Nanobody design against a plasmid stabilization protein

The binder covers a patch of strands on the target, rich in hydrophobic side chains and bordered by helices and loops that carry polar and charged groups. The target is a plasmid stabilization protein (possibly one domain of it) from the Nitrospinae/Tectomicrobia group. All structures and binding effects here come from computation, with none measured.

Target sequence: MIPVIFHQDAEAELKEAIAYYERQRAGLGISFQTEVEEAVQLIQQNPRRFPRHHEFGLRGYQTKRFPYTIFYLELDEAAWIVAVAHQRRRPGYWAHRISM

Starting nanobody: QVQLVESGGGLVQAGGSLRLSCAASGNISSIAIMGWYRQTPGSQRELVATIWMHTSGPAGNTNYVDSVKGRFTISGDNAKNTVYLQMSSLKPEDTAVYYCNLRSYNPRTGGFDTYWGQGTQVTVSS

Co-folded model of the target and the binder:
């Protein structure tokens, strides 16, 4: 299986979201973390599993229970998690993370 | 024009330590792999260690050849586009020219552009 690697800002977004949901209700942040971990496992098993979005070929997984999209690039040697993006954020706010 | 500036090589006694550094400059993607290869006369260039730049922590973002695991540590300074190789418990077998390598993601092609340094000699005496 190829490694799944987080951009430092994507990891920060994940941690902040987990903390936010846990403050709303005990156990909710753990539920968010679990869904993201399951998505990461699916990406690791098949990096081409989820559809591409338009800008520069990024693929996206939309979480089922939370309003987040995990944007990533499938690269020859890794899957690169570019953003853990709340769906209300402007599309492409993360573009600088891939030199666009 | 991408440039790689290597430093830190030299002569060291077996069991000793050295720290290599390589600073990358020029038009480089924020998605980049940096690292070192090494070569002895009469042999092919061998991977030593790589790191994905601009990532959190070392888990999953580093790779080492088995012969250096536990003795060498690769790390990065994202602000300076600089990679370091801390070499400890050095053995005569580690004697080689060490070459810095950069692979910079090119979103126009969807692939990586590859760059090499000129190399720095590491000599480990017994």
């Amino acid at each position: 299986m190829i490694p799944v690697i987080f951009h430092q800002d994507a990891e920060a977004e994940l941690k902040e979201a987990i903390a936010y949901y846990e403050r709303q209700r005990a156990g909710l942040g753990i539920s968010f973390q679990t869904e993201v971990e399951e998505a990461v496992q699916l990406i690791q098993q098949n990096p081409r599993r989820f559809p591409r979005h338009h800008e520069f070929g990024l693929r996206g997984y939309q979480t089922k229970r939370f309003p987040y999209t995990i944007f990533y690039l499938e690269l020859d040697e890794a899957a690169w998690i570019v953003a853990v993006a709340h769906q209300r954020r402007r599309p492409g706010y993360w573009a600088h993370r891939i030199s666009m | 024009q991408v440039q790689l500036v290597e430093s830190g090589g030299g002569l060291v006694q077996a069991g000793g330590s050295l720290r290599l550094s390589c600073a990358a400059s020029g038009n480089i993607s924020s998605i980049a792999i940096m690292g070192w290869y090494r070569q002895t006369p009469g042999s092919q260039r061998e991977l030593v260690a790589t790191i994905w730049m601009h990532t959190s922590g070392p888990a999953g973002n580093t790779n080492y050849v088995d012969s250096v695991k536990g003795r060498f540590t690769i790390s990065g300074d994202n602000a300076k586009n600089t990679v370091y190789l801390q070499m400890s418990s050095l053995k005569p077998e580690d004697t080689a020219v060490y070459y810095c390598n950069l692979r910079s993601y090119n979103p126009r092609t969807g692939g990586f552009d590859t760059y090499w340094g000129q190399g720095t000699q590491v000599t480990v005496s017994s």

Numbering is sequential along each chain, without an antibody scheme. In the starting model, binder Ile31, Trp52, Thr55, Tyr105 and Phe112 share a hydrophobic patch formed by target Ile5, Leu73, Leu75, Ala78, Trp80 and Ile98. Each variant edits the binder and is compared with the current lead, initially this starting design.

1. R103Y replaces the CDR3 arginine that forms a salt bridge with target Glu77. The variant is disfavored by the calculation and has no reliable docking position. Tyrosine is uncharged, so losing the ion pair is a likely cause.

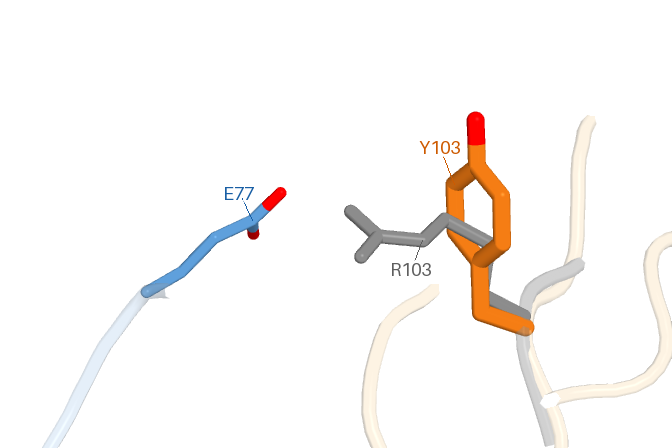
R103Y beside target Glu77, laid onto the earlier pose, with the old side chain gray, the new one orange and target residues blue. The close-ups each come from a single predicted structure, whose polar contacts are dashed; the text counts only contacts that most of the models share.

2. R103M puts methionine in place of the same partner of target Glu77. The calculation strongly disfavors it, and the binding mode is uncertain. Methionine is long and flexible like arginine, so both edits suggest that the charged tip matters.

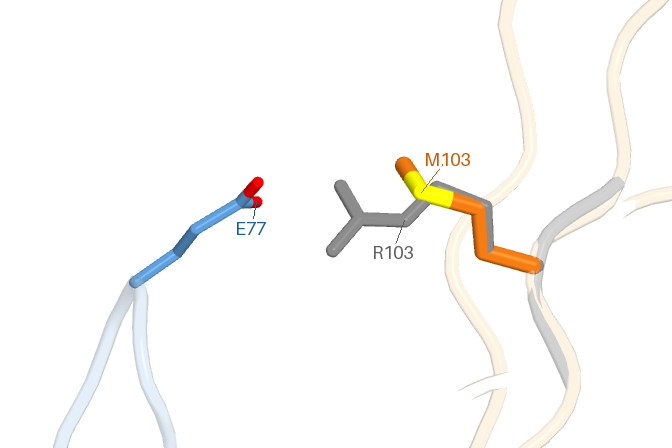
R103M near target Glu77, overlaid on the earlier pose.

3. W52Y shrinks the CDR2 ring that rests against target Ile5, Leu75, Ala78 and Trp80. This edit is favored, and the variant becomes the current lead. Tyr52 keeps target Ile5 and Trp80. Binder Ile33 and Phe112 now reach Trp80 while Thr55 leaves it, and binder Tyr105 gains target Ile98. The smaller ring may let its neighbors settle closer.

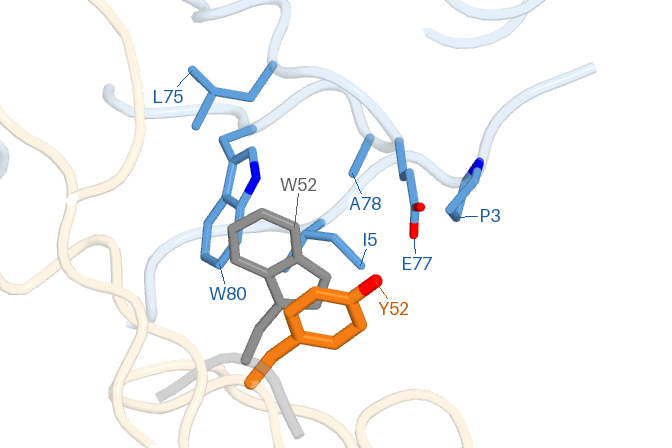
W52Y among target Ile5, Leu75, Ala78 and Trp80.

4. S30N, I31V, A32R and G110E come together. Binder Ile31 lies against target Trp80 and Ile98, while Ser30 only grazes target His7, Arg97 and Ser99, Ala32 grazes Trp80, and Gly110 grazes Leu75. The set is heavily disfavored, with no dependable pose. Shortened packing or new charges near hydrophobic surface could be responsible.

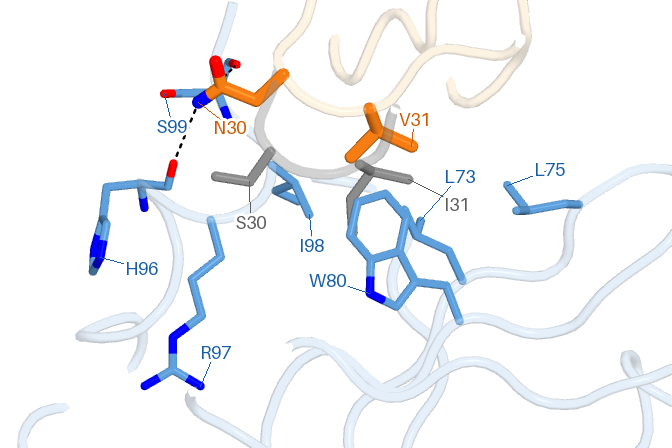
I31V and S30N near target Trp80, Arg97 and Ile98.

5. A32N enlarges a CDR1 alanine that just brushes target Trp80. The calculation disfavors it by a wide margin and cannot place the binder with confidence. So light a contact explains little, though the larger polar group might disturb the loop.

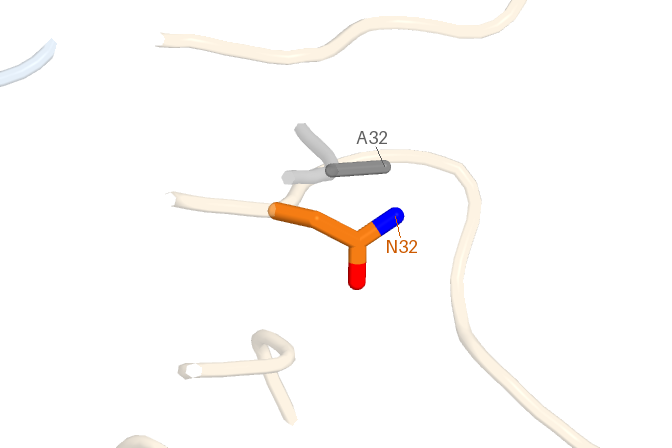
A32N, with no target residue near enough to draw.

6. I31V trims a single carbon from the side chain resting on target Trp80 and Ile98. It is strongly disfavored, leaving the docking uncertain. Isoleucine's extra reach seems to matter, and this edit alone could account for variant 4.

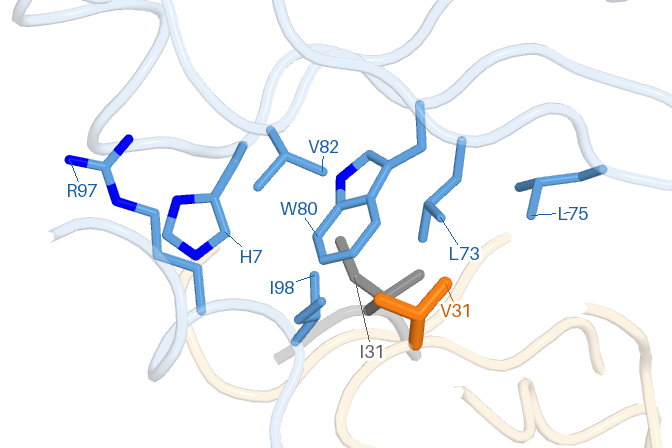
I31V facing target Leu73, Trp80 and Ile98.

7. The edits are S30Q, Y105F, G110E and F112Y. Binder Tyr105 covers target Leu73, Leu75 and Ile98, and Phe112 covers Leu75 and Trp80, while Ser30 and Gly110 keep the faint contacts described above. The calculation comes out firmly against the combination. With no trustworthy pose, no single edit can be blamed.

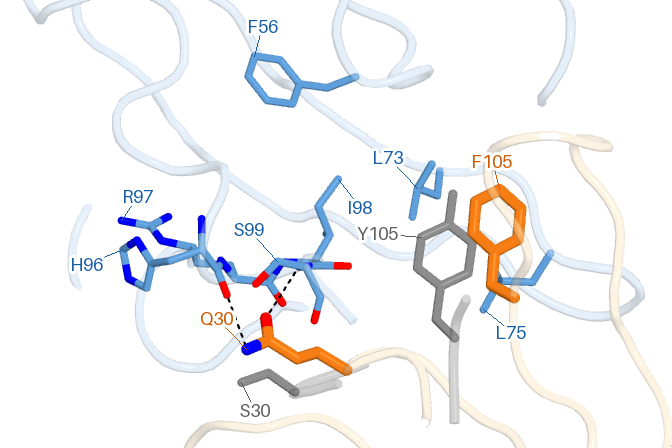
S30Q and Y105F near target Leu73, Leu75, Arg97 and Ile98.

8. S56N alters a serine hydrogen-bonded to target Glu11, and F112Q removes the ring lying on target Leu75 and Trp80. The calculation favors the pair, and both are carried forward. Asn56 keeps the Glu11 bond and adds target Gln8. Gln112 stays on Leu75 and hydrogen-bonds to the backbone of target Asp76. Binder Ile31 gains target Leu73, and Ile33 gains Leu75 and Asp76. Amides plausibly suit these polar margins, but the two effects cannot be separated.

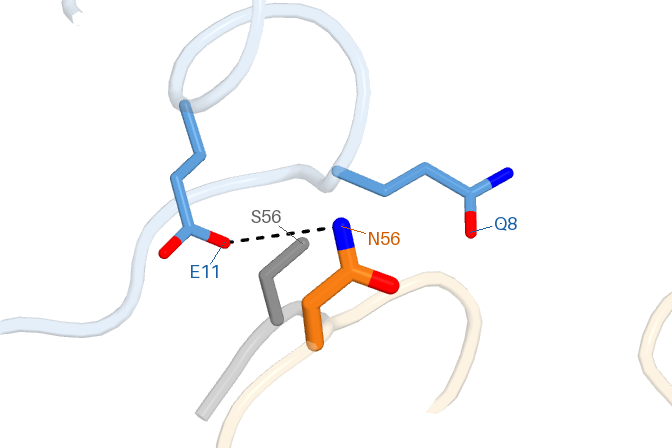
S56N beside target Gln8 and Glu11.

9. Y52W and Q112Y change the residue on target Ile5 and Trp80 and the one touching Leu75 and the Asp76 backbone. This variant is sharply disfavored. The binder shifts, with Trp52 on target Ile5 and Ala78 and Tyr112 on Leu75 without the hydrogen bond. Binder Ile33 loses target Leu75, Asp76 and Trp80. The added bulk may undo the closer fit.

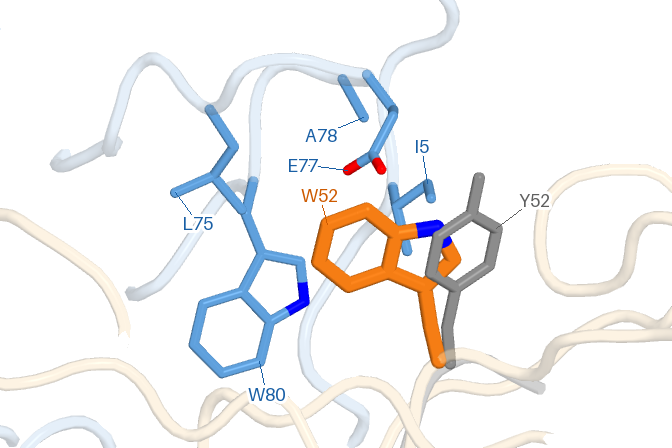
Y52W near target Ile5, Ala78 and Trp80.

10. N27G, I28L and S29E rework CDR1, alongside R103F. Binder Asn27 leans on target Met100, Ile28 skims Ser99 and Met100, Ser29 hydrogen-bonds to the Ile98 backbone, and Arg103 now pairs with Asp76. The result is strongly disfavored, with no credible pose. Losing the positive charge fits variants 1 and 2, though the CDR1 edits may contribute.

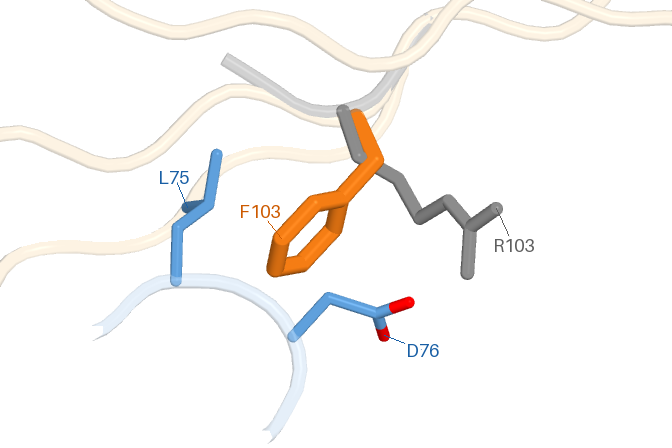
R103F near target Leu75 and Asp76, superposed on the earlier pose.

11. Y52F removes the hydroxyl from the ring on target Ile5 and Trp80, while S104L enlarges a serine at the fringe of target Leu75. The calculation heavily disfavors them and finds no reliable placement. The hydroxyl may be useful, or leucine may crowd CDR3.

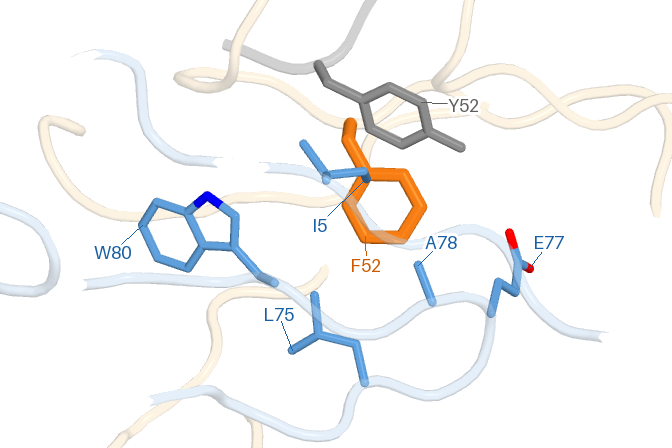
Y52F near target Ile5, Glu77 and Trp80.

12. P58S replaces a CDR2 proline that has no lasting target contact. It is favored and joins the current lead. Ser58 also stays clear of the target, while binder Asn56 loses target Gln8 and binder Pro107 loses target Ile98. These contacts do not explain the gain, which might come from a more relaxed loop.

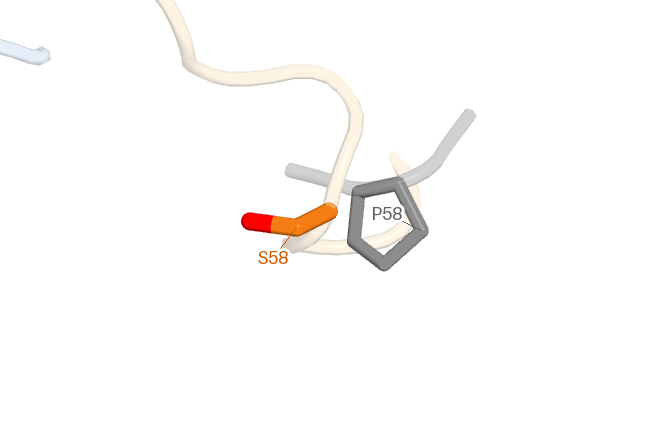
P58S, with no target residue within drawing range.

13. I28L, S29G, H54Y and G111R are combined. Binder Ser29 hydrogen-bonds to the backbone of target Ile98, and His54 pairs backbone to backbone with target Gln8. Ile28 skims target Ser99 and Met100, and Gly111 skims Leu75. The calculation disfavors this variant greatly, and its docking is unresolved. Disturbing the loops that make those hydrogen bonds is one possible cause.

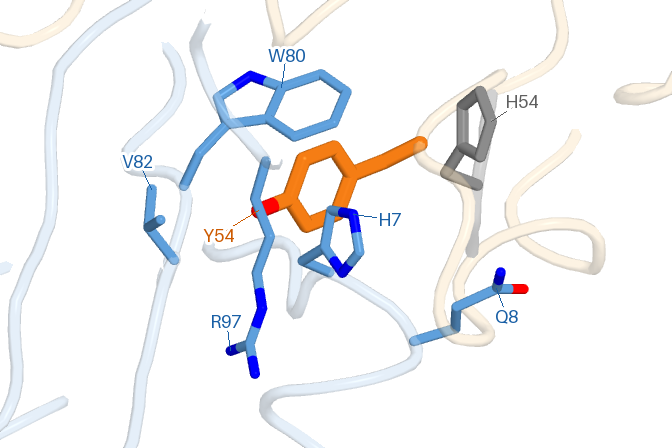
H54Y near target His7, Gln8 and Trp80, placed on the earlier pose.

14. A32N is applied to the current lead, where the alanine lightly touches target Leu75 and Trp80. It is strongly disfavored, again without a dependable pose. Asparagine seems to fit poorly among these neighbors.

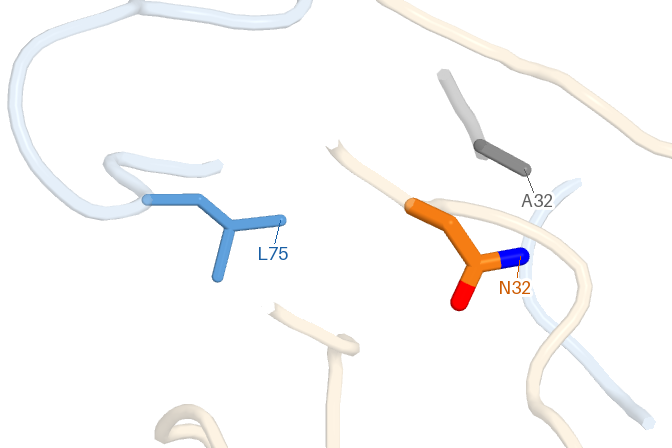
A32N beside target Leu75.

15. A32N now comes with I33A, G57P and T114S. Binder Ala32 brushes target Leu75 and Trp80, Ile33 sits against Asp76 and Trp80, and Gly57 and Thr114 have no stable contact. The calculation favors this set, which becomes the current lead. Asn32 grazes Trp80, and the other new residues stay off the target. Binder Tyr52, Thr55 and Asn56 gain packing on target Ala78, Trp80 and Glu11, respectively, while Arg103 loses its Asp76 salt bridge. Shrinking residue 33 may let the loop accommodate Asn32, but no variant isolates that.

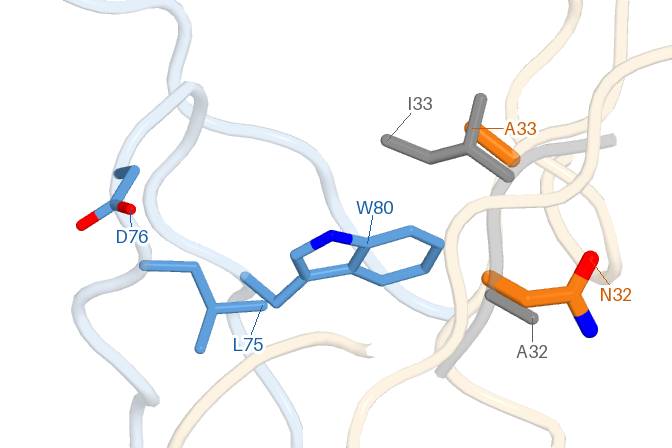
I33A and A32N near target Leu75, Asp76 and Trp80.

16. The edits are S29T, Y52T, M53I and P107I. Binder Ser29 bonds to the backbone of target Ile98, Tyr52 covers Ile5, Ala78 and Trp80, Met53 grazes Trp80, and Pro107 rests on Met100. The variant is heavily disfavored. The binder moves: Thr52 meets target Pro3, Ile5 and the Val4 backbone, and Ile107 meets Trp80 and Ile98. Thr29 and Ile53 make no stable contact, and CDR1 loses its hold on target Leu73, Arg97 and Met100. Removing the central ring may allow the slip.

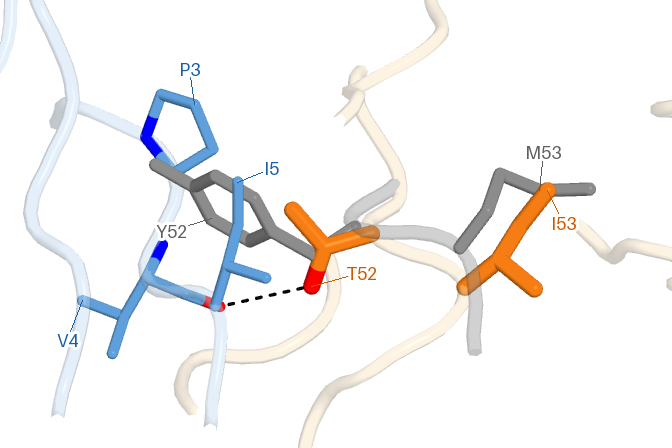
Y52T and M53I near target Pro3, Val4 and Ile5, with the old binder laid onto the new pose.

The best design is variant 15, carrying A32N, I33A, W52Y, S56N, G57P, P58S, F112Q and T114S. The calculation strongly favors it over the start and predicts its interface with confidence.

Final sequence: QVQLVESGGGLVQAGGSLRLSCAASGNISSINAMGWYRQTPGSQRELVATIYMHTNPSAGNTNYVDSVKGRFTISGDNAKNTVYLQMSSLKPEDTAVYYCNLRSYNPRTGGQDSYWGQGTQVTVSS

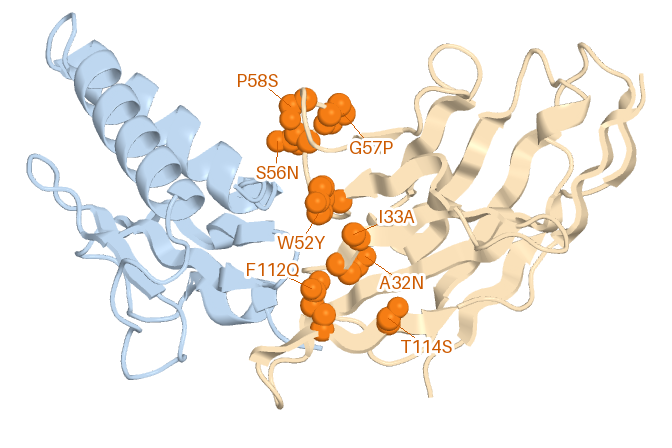
The final complex, with the target pale blue, the binder pale orange and side chains that differ from the start as orange spheres.

For this target, the predictions favor closely fitted cover of the hydrophobic strands. Binder Ile31 lies on target Leu73, Trp80 and Ile98, Tyr52 on Ile5, Ala78 and Trp80, Thr55 on Ile5 and Trp80, and Tyr105 on Leu73, Leu75 and Ile98. Single edits support isoleucine over valine at 31 and tyrosine over tryptophan at 52.

At the rim, they favor a positive charge at binder 103, which ends up paired with target Glu77. Binder Ser29, Ser30 and His54 hydrogen-bond to the backbones of target Ile98, Arg97 and Gln8, respectively. The amides Asn56, at target Glu11, and Gln112, at target Leu75, are supported as a pair.

The predictions argue against neutralizing binder Arg103, shortening Ile31 or introducing Asn32 alone. They also favor attention to loop residues off the interface, as P58S shows.